Designing a nanobody against a bacterial DUF982 protein

The target is a bacterial protein containing a DUF982 domain. Its binding site combines helical surface with neighboring loops and offers both acidic and nonpolar side chains. The binder is a nanobody of 122 residues. All structures and outcomes described here are computed predictions, not experimental measurements.

Target sequence: MDRLQFEVPVRIAPAPGLPVEEIYSVEQALDFLQNWPARRQGKIHEAAFNACFGATVDVVKTEDACRAFMTFCRVSGLLAKDMMVPGKRGGEARGLRI

Starting nanobody sequence: QVQLQESGGGLVQAGGSLRLSCAASGNVSNIYIMGWYRQAPGKERELVAGIAFQGRTLYADSVKGRFTISRDNAKNTVYLQMNSLKPEDTAVYYCAVLQRSPGGLYSLDKYWGQGTQVTVSS

Predicted starting complex, target first:
Amino acid sequence: MDRLQFEVPVRIAPAPGLPVEEIYSVEQALDFLQNWPARRQGKIHEAAFNACFGATVDVVKTEDACRAFMTFCRVSGLLAKDMMVPGKRGGEARGLRI
Amino acid sequence: QVQLQESGGGLVQAGGSLRLSCAASGNVSNIYIMGWYRQAPGKERELVAGIAFQGRTLYADSVKGRFTISRDNAKNTVYLQMNSLKPEDTAVYYCAVLQRSPGGLYSLDKYWGQGTQVTVSS
């Protein structure tokens, strides 16, 4: 597999009525993040961008960049229904609050 | 293909400064990230600094506050200003570029320069 490919693509639902998008790699994640509206680029967006950038330059593992990107997508309400997994600590999942 | 030419290395006393340059030539379309890595004898190559096309930067903790990366997109050139140099900064410094792969959704093609020696004496 390519070094920057995600093991499982991140599926996002960017708006009602638009098709689900699949993000397969760090490069695609960086493209999505850099096109995100500047007014909505907070700390979680910055963390995801830095993790994905770090993966391209070999200081972050691709799986950690994917996790940071998924966190950004979850917080932003972007995750498609099948990507919403019950809590990472073994509890039931709740939507993240901003 | 992308060809990379580094310059600006040399011998300098501790506390001194050097400025490295690296010019990209050949097929230079879609260069996404440019960066500097270094490798000291017996150590693995490590990132020093990277800069994205939009200007966002990333630095190794060991060089933050001392080194500054910049790029000139019109010249396809990346620079590393190295201040307050220490003997542990002694290494071969490599320029790298990450270019978008035609038709590839999953990868950036990485190209390396031949390296330039930086030696910091105490």

Residues are numbered sequentially along each chain, not by an antibody convention. At the outset, the nanobody's CDR1 loop meets target L30, D31, F53 and T56, while CDR2 meets Q34, F49 and F53. CDR3 reaches the target's N-terminal loop, the stretch from Y24 to D31, T56 and D58, and the framework touches V57 and V59. Each design is made from, and compared with, the best one so far, called the working design.

The first design substitutes S to R at position 107, in CDR3, and the model estimates that this boosts binding. The serine touches target D2 and hydrogen bonds to it, whereas arginine forms a salt bridge. Pairing opposite charges plausibly helps, although contacts also shift elsewhere: binder A52 gains target F49, and binder R100 loses its salt bridge to target E27. R107 enters the working design.

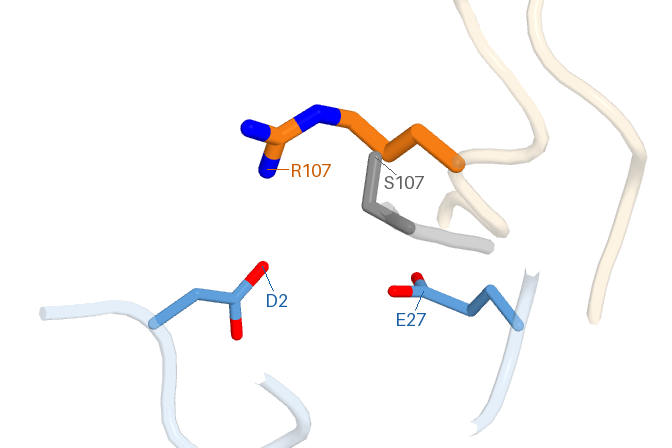
S to R at position 107 near target D2 and E27, with the old binder laid onto the new pose, the old side chain gray, the new one orange and target residues blue. Dashes in these pictures mark polar contacts in a single prediction; the discussion ignores those that don't recur across predictions.

The next design combines R to V at position 56 with T to S at position 57, both in CDR2. My guess from the prediction is that the pair greatly weakens binding. Beforehand, R56 lies against target F49 and T57 only grazes target F53. Afterward, the model cannot place the nanobody reliably. Valine may be too short to cover F49, but the two substitutions cannot be judged separately. Neither is kept.

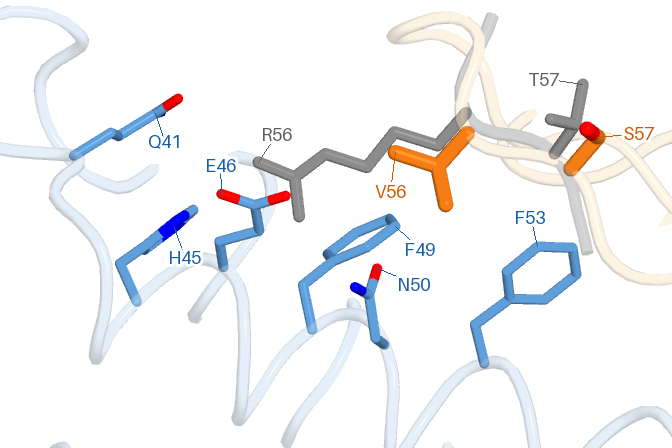
R to V at position 56 and T to S at position 57, with target residues including F49, N50 and F53.

With L to G at position 98, in CDR3, the predicted interaction is severely undermined. Leucine rests against target T56, and the glycine variant yields no dependable arrangement of the complex. Glycine removes the side chain and frees the backbone, so both lost packing and a floppier loop are possible causes. L98 stays.

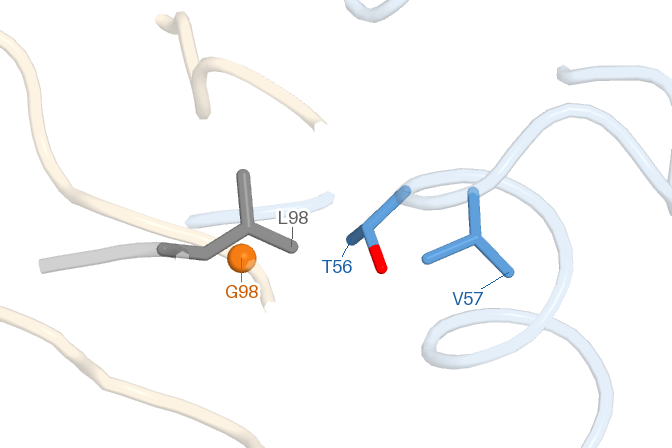
L to G at position 98, beside target T56 and V57.

For K to R at position 110, also in CDR3, predicted binding strength seems far lower than for the working design. Both side chains form a salt bridge with target D58 and sit near the like charge of target R3. Arginine adds a hydrogen bond to the backbone of target T56, but binder R107 loses target D2, and binder Y32 and Y106 also give up contacts. These losses may contribute, though they do not clearly account for so large a drop. The substitution is set aside.

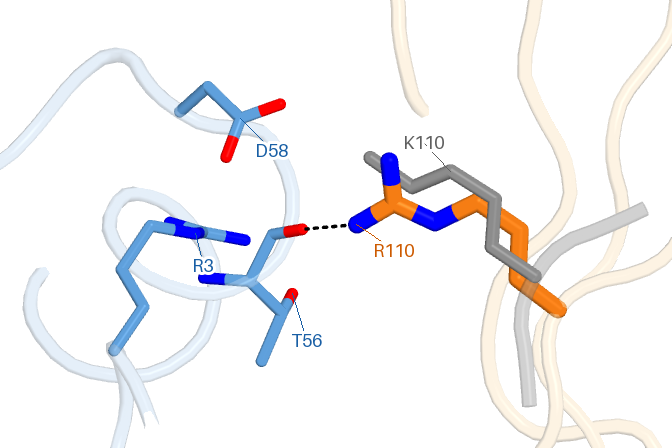
K to R at position 110, with target R3, T56 and D58.

When L to R at position 98 accompanies K to R at position 110, the modelled grip on the target tightens. Where leucine touches only target T56, R98 lies against L4 and T56, hydrogen bonds to the T56 backbone and forms a salt bridge with D2. R110 now pairs with both D2 and D58 and escapes the repulsion from target R3, while binder R107 gives up D2.

Because R110 alone fares poorly, the comparison points to R98 as the change that makes this combination work. Its long stem and charged tip appear to suit a spot that is partly nonpolar and partly acidic. Both substitutions are carried forward.

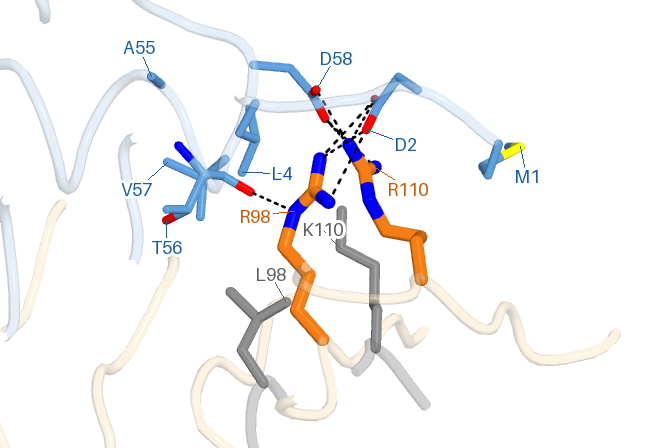
L to R at position 98 and K to R at position 110, with target residues including D2, L4, T56 and D58.

The following design substitutes L to W at position 58, in CDR2, which the model estimates sharply diminishes binding. Tryptophan touches target F53 and V59 just as leucine does, but binder R56 loses its contact with that same F53. The bulky ring may crowd its neighbor, though the contacts alone leave the size of the effect unexplained. L58 is retained.

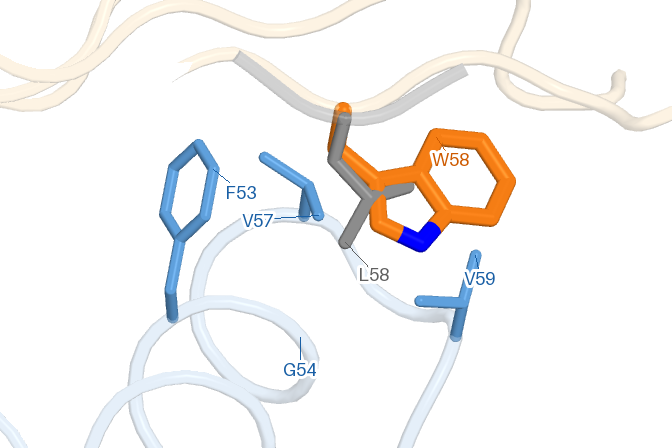
L to W at position 58, near target F53, V57 and V59.

Next come A to M at position 52 and R to L at position 56, both in CDR2. Going by the model, my guess is that they leave binding about unchanged. Alanine touches only target F53, while methionine also reaches F49. Leucine preserves the arginine's packing on both rings but cannot make its hydrogen bond to target N50. A gain may offset a loss, or both changes may be neutral. The working design stays as it is.

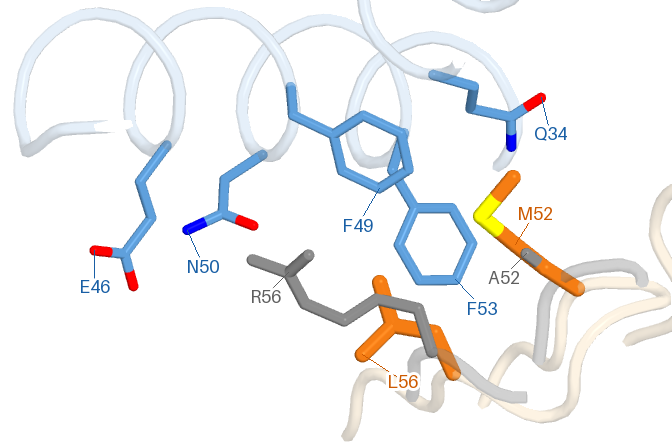
A to M at position 52 and R to L at position 56, with target residues including F49, N50 and F53.

As a result of R to K at position 98, the computed interaction is undermined. Lysine keeps the packing and backbone hydrogen bond at target T56, but loses the salt bridge to D2 and the contact with L4. Positive charge alone is apparently not enough, perhaps because arginine's longer reach and broad, flat tip let it serve several partners at once. R98 remains.

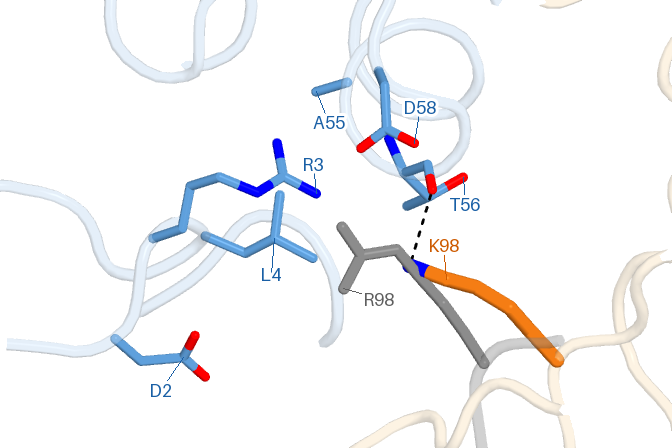
R to K at position 98, with target residues including D2, L4 and T56.

For R to I at position 98, predicted binding strength seems much lower than for the working design. Isoleucine still touches target T56 but loses D2, L4 and the backbone hydrogen bond, and binder R110 again lies near target R3. The order of arginine, then lysine, then isoleucine suggests that the polar interactions here add to what packing provides. Isoleucine is discarded.

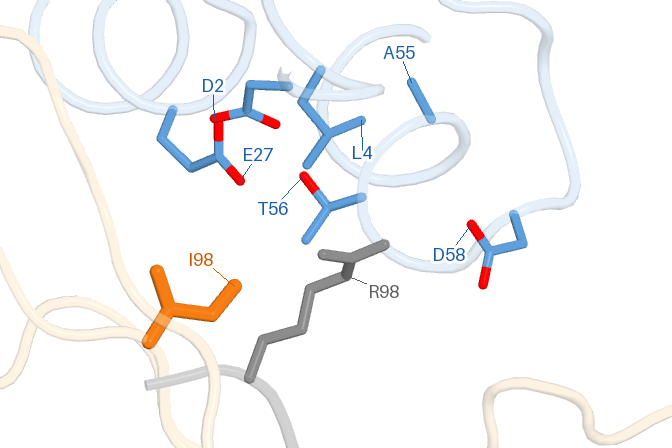
R to I at position 98, with target residues including D2, L4 and T56.

With A to F at position 52, the nanobody's grip is predicted to tighten. The alanine reaches only target F53, whereas phenylalanine contacts L30, Q34, F49 and F53. A large aromatic ring probably fills space that a methyl group leaves open against this mostly nonpolar patch. Unlike the methionine design, this one also retains binder R56, so the two do not compare ring and chain directly. F52 joins the working design.

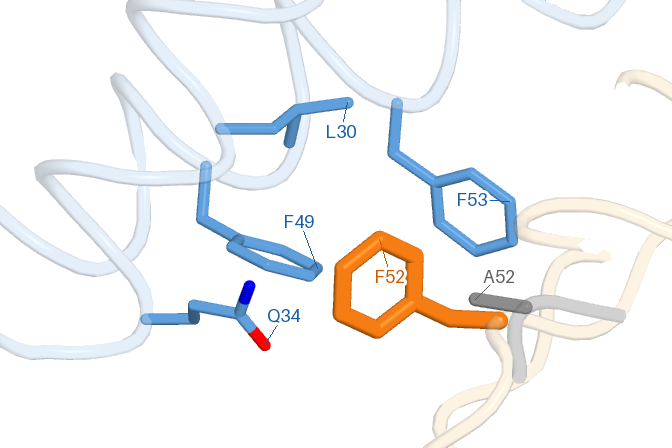
A to F at position 52, among target L30, Q34, F49 and F53.

The next substitution is Y to V at position 32, in CDR1, and the model estimates little change in binding. Tyrosine lies against target L30 and hydrogen bonds to D31 and Q34, while valine makes no lasting contact. The tyrosine's bonds may be worth little over bonds to water, or new ones may compensate, from binder Y37 to target D58 and from binder Y106 to target S25. Y32 is kept.

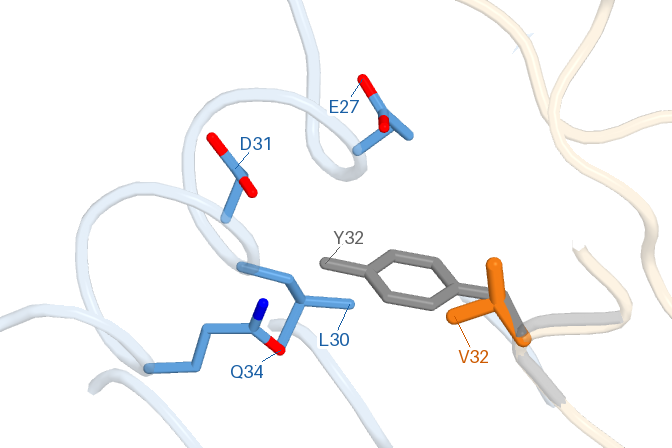
Y to V at position 32, near target L30, D31 and Q34.

Another design pairs R to K at position 98 with R to L at position 110. My reading of the prediction is that this weakens binding drastically. K98 holds its hydrogen bond to the backbone of target T56, but loses D2 and L4 and sits near the positive R3. L110 has no persistent partner, so the salt bridges from this position to target D2 and D58 vanish. The drop exceeds that seen earlier with K98 alone, suggesting that the charge at 110 matters too. Both arginines stay.

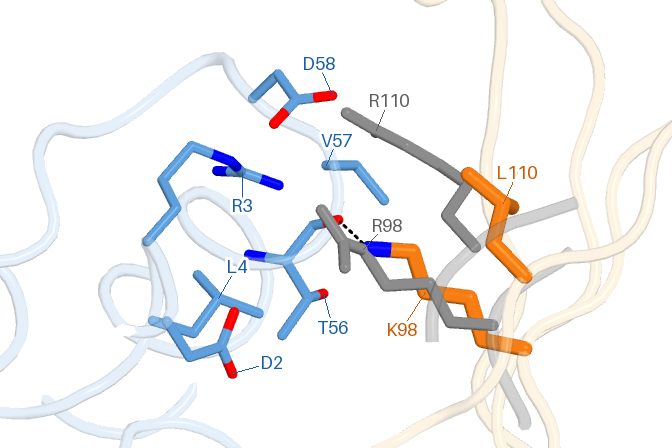
R to K at position 98 and R to L at position 110, with target residues including D2, R3, T56 and D58.

After Y to F at position 106, in CDR3, the modelled interaction is essentially undisturbed. Tyrosine touches target Y24, E27 and Q28, and its backbone hydrogen bonds to Q5. Phenylalanine keeps Q28 and Q5, loses Y24 and E27, and adds a backbone bond to S25. Backbone bonds need no hydroxyl group, which may explain the tolerance. The working design keeps Y106.

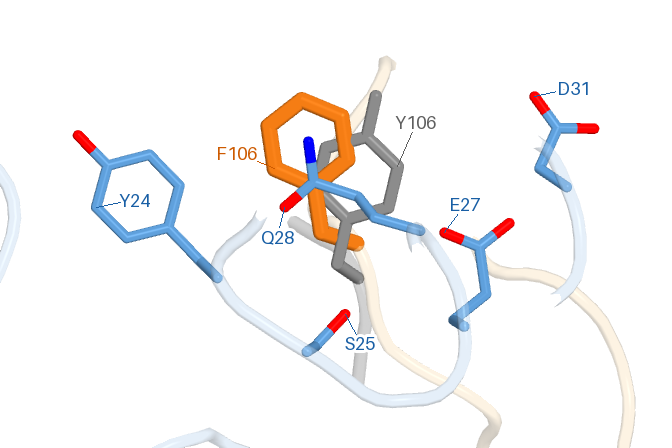
Y to F at position 106, with target residues including Y24, S25, E27 and Q28.

For Y to W at position 32, predicted binding strength seems higher than for the working design. Tryptophan gives up the tyrosine's hydrogen bonds to target D31 and Q34 and lies against L30 and D31, while binder F52 withdraws from target L30 and Q34. Together with the neutral valine result, this suggests that those hydrogen bonds are dispensable and that a broader ring covers this helix more profitably. W32 is adopted.

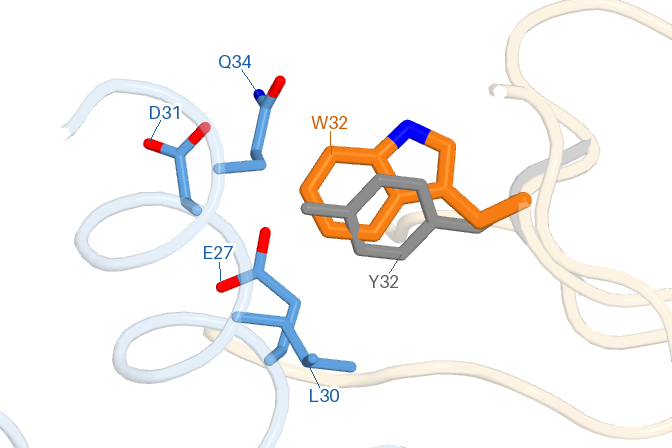
Y to W at position 32, near target L30, D31 and Q34.

With L to F at position 108, in CDR3, the predicted grip loosens. Leucine touches both target L4 and E27, but phenylalanine keeps only E27, and binder Y106 loses target Y24. The flat, rigid ring probably fits this space less well than branched leucine, so a larger side chain need not pack better. L108 is retained.

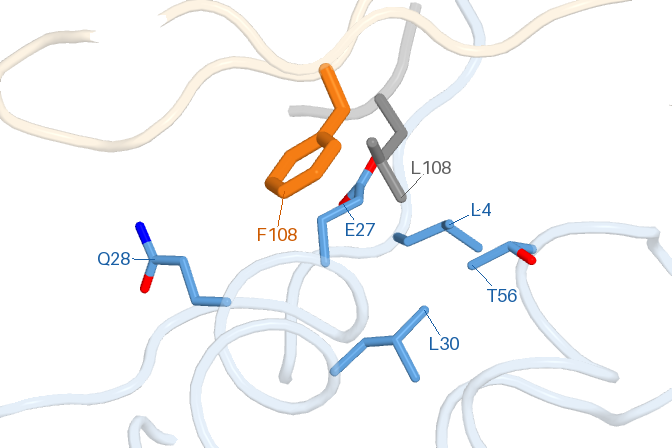
L to F at position 108, with target residues including L4 and E27.

A further design substitutes R to Y at position 110, and the model estimates that binding is greatly diminished. Tyrosine trades the salt bridges with target D2 and D58 for a hydrogen bond to R3. Binder R98 also loses target D2 and L4, which suggests that the two arginines support each other in this acidic region. The substitution is dropped.

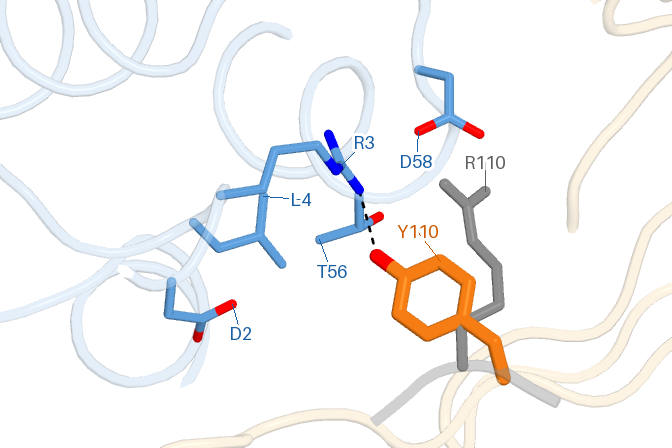
R to Y at position 110, with target residues including D2, R3 and D58.

The best design overall is therefore the one that introduces W32. It carries Y to W at position 32, A to F at 52, L to R at 98, S to R at 107 and K to R at 110. It is predicted to bind far better than the starting nanobody, and its modelled interface is confident.

Final nanobody sequence: QVQLQESGGGLVQAGGSLRLSCAASGNVSNIWIMGWYRQAPGKERELVAGIFFQGRTLYADSVKGRFTISRDNAKNTVYLQMNSLKPEDTAVYYCAVRQRSPGGLYRLDRYWGQGTQVTVSS

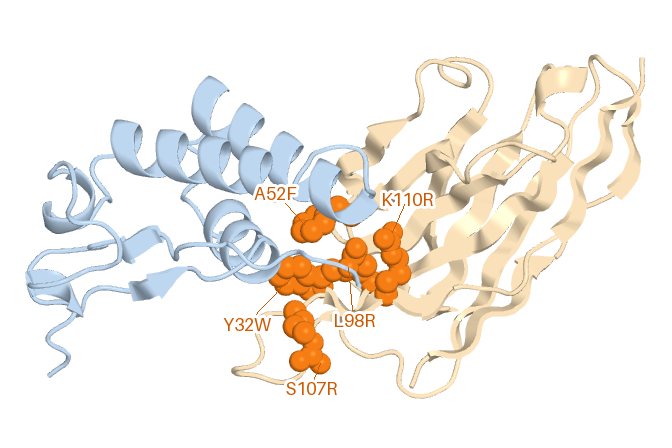
The whole final complex, with the target pale blue, the binder pale orange and the side chains that differ from the start as orange spheres.

Against this target, the predictions favor arginines together at binder positions 98 and 110, engaging target D2 and D58, with R98 also holding L4 and T56. R107 helps early but ends without a steady contact. They also favor large aromatic rings on the helices: tryptophan at 32 against target L30 and D31, and phenylalanine at 52 against F49 and F53. Position 56 appears to need enough length to cover those target rings, leucine is preferred at 58 and 108, and either tyrosine or phenylalanine serves at 106. Binder I33, L47, F53, Q54 and R100 also make contacts, but no substitution tests them.

The predictions argue against glycine, isoleucine or lysine at 98, uncharged residues at 110, R110 alongside L98, and shortening 56 and 57 together to valine and serine. They also discourage bulky rings at 58 and 108, where leucine already seems to fit.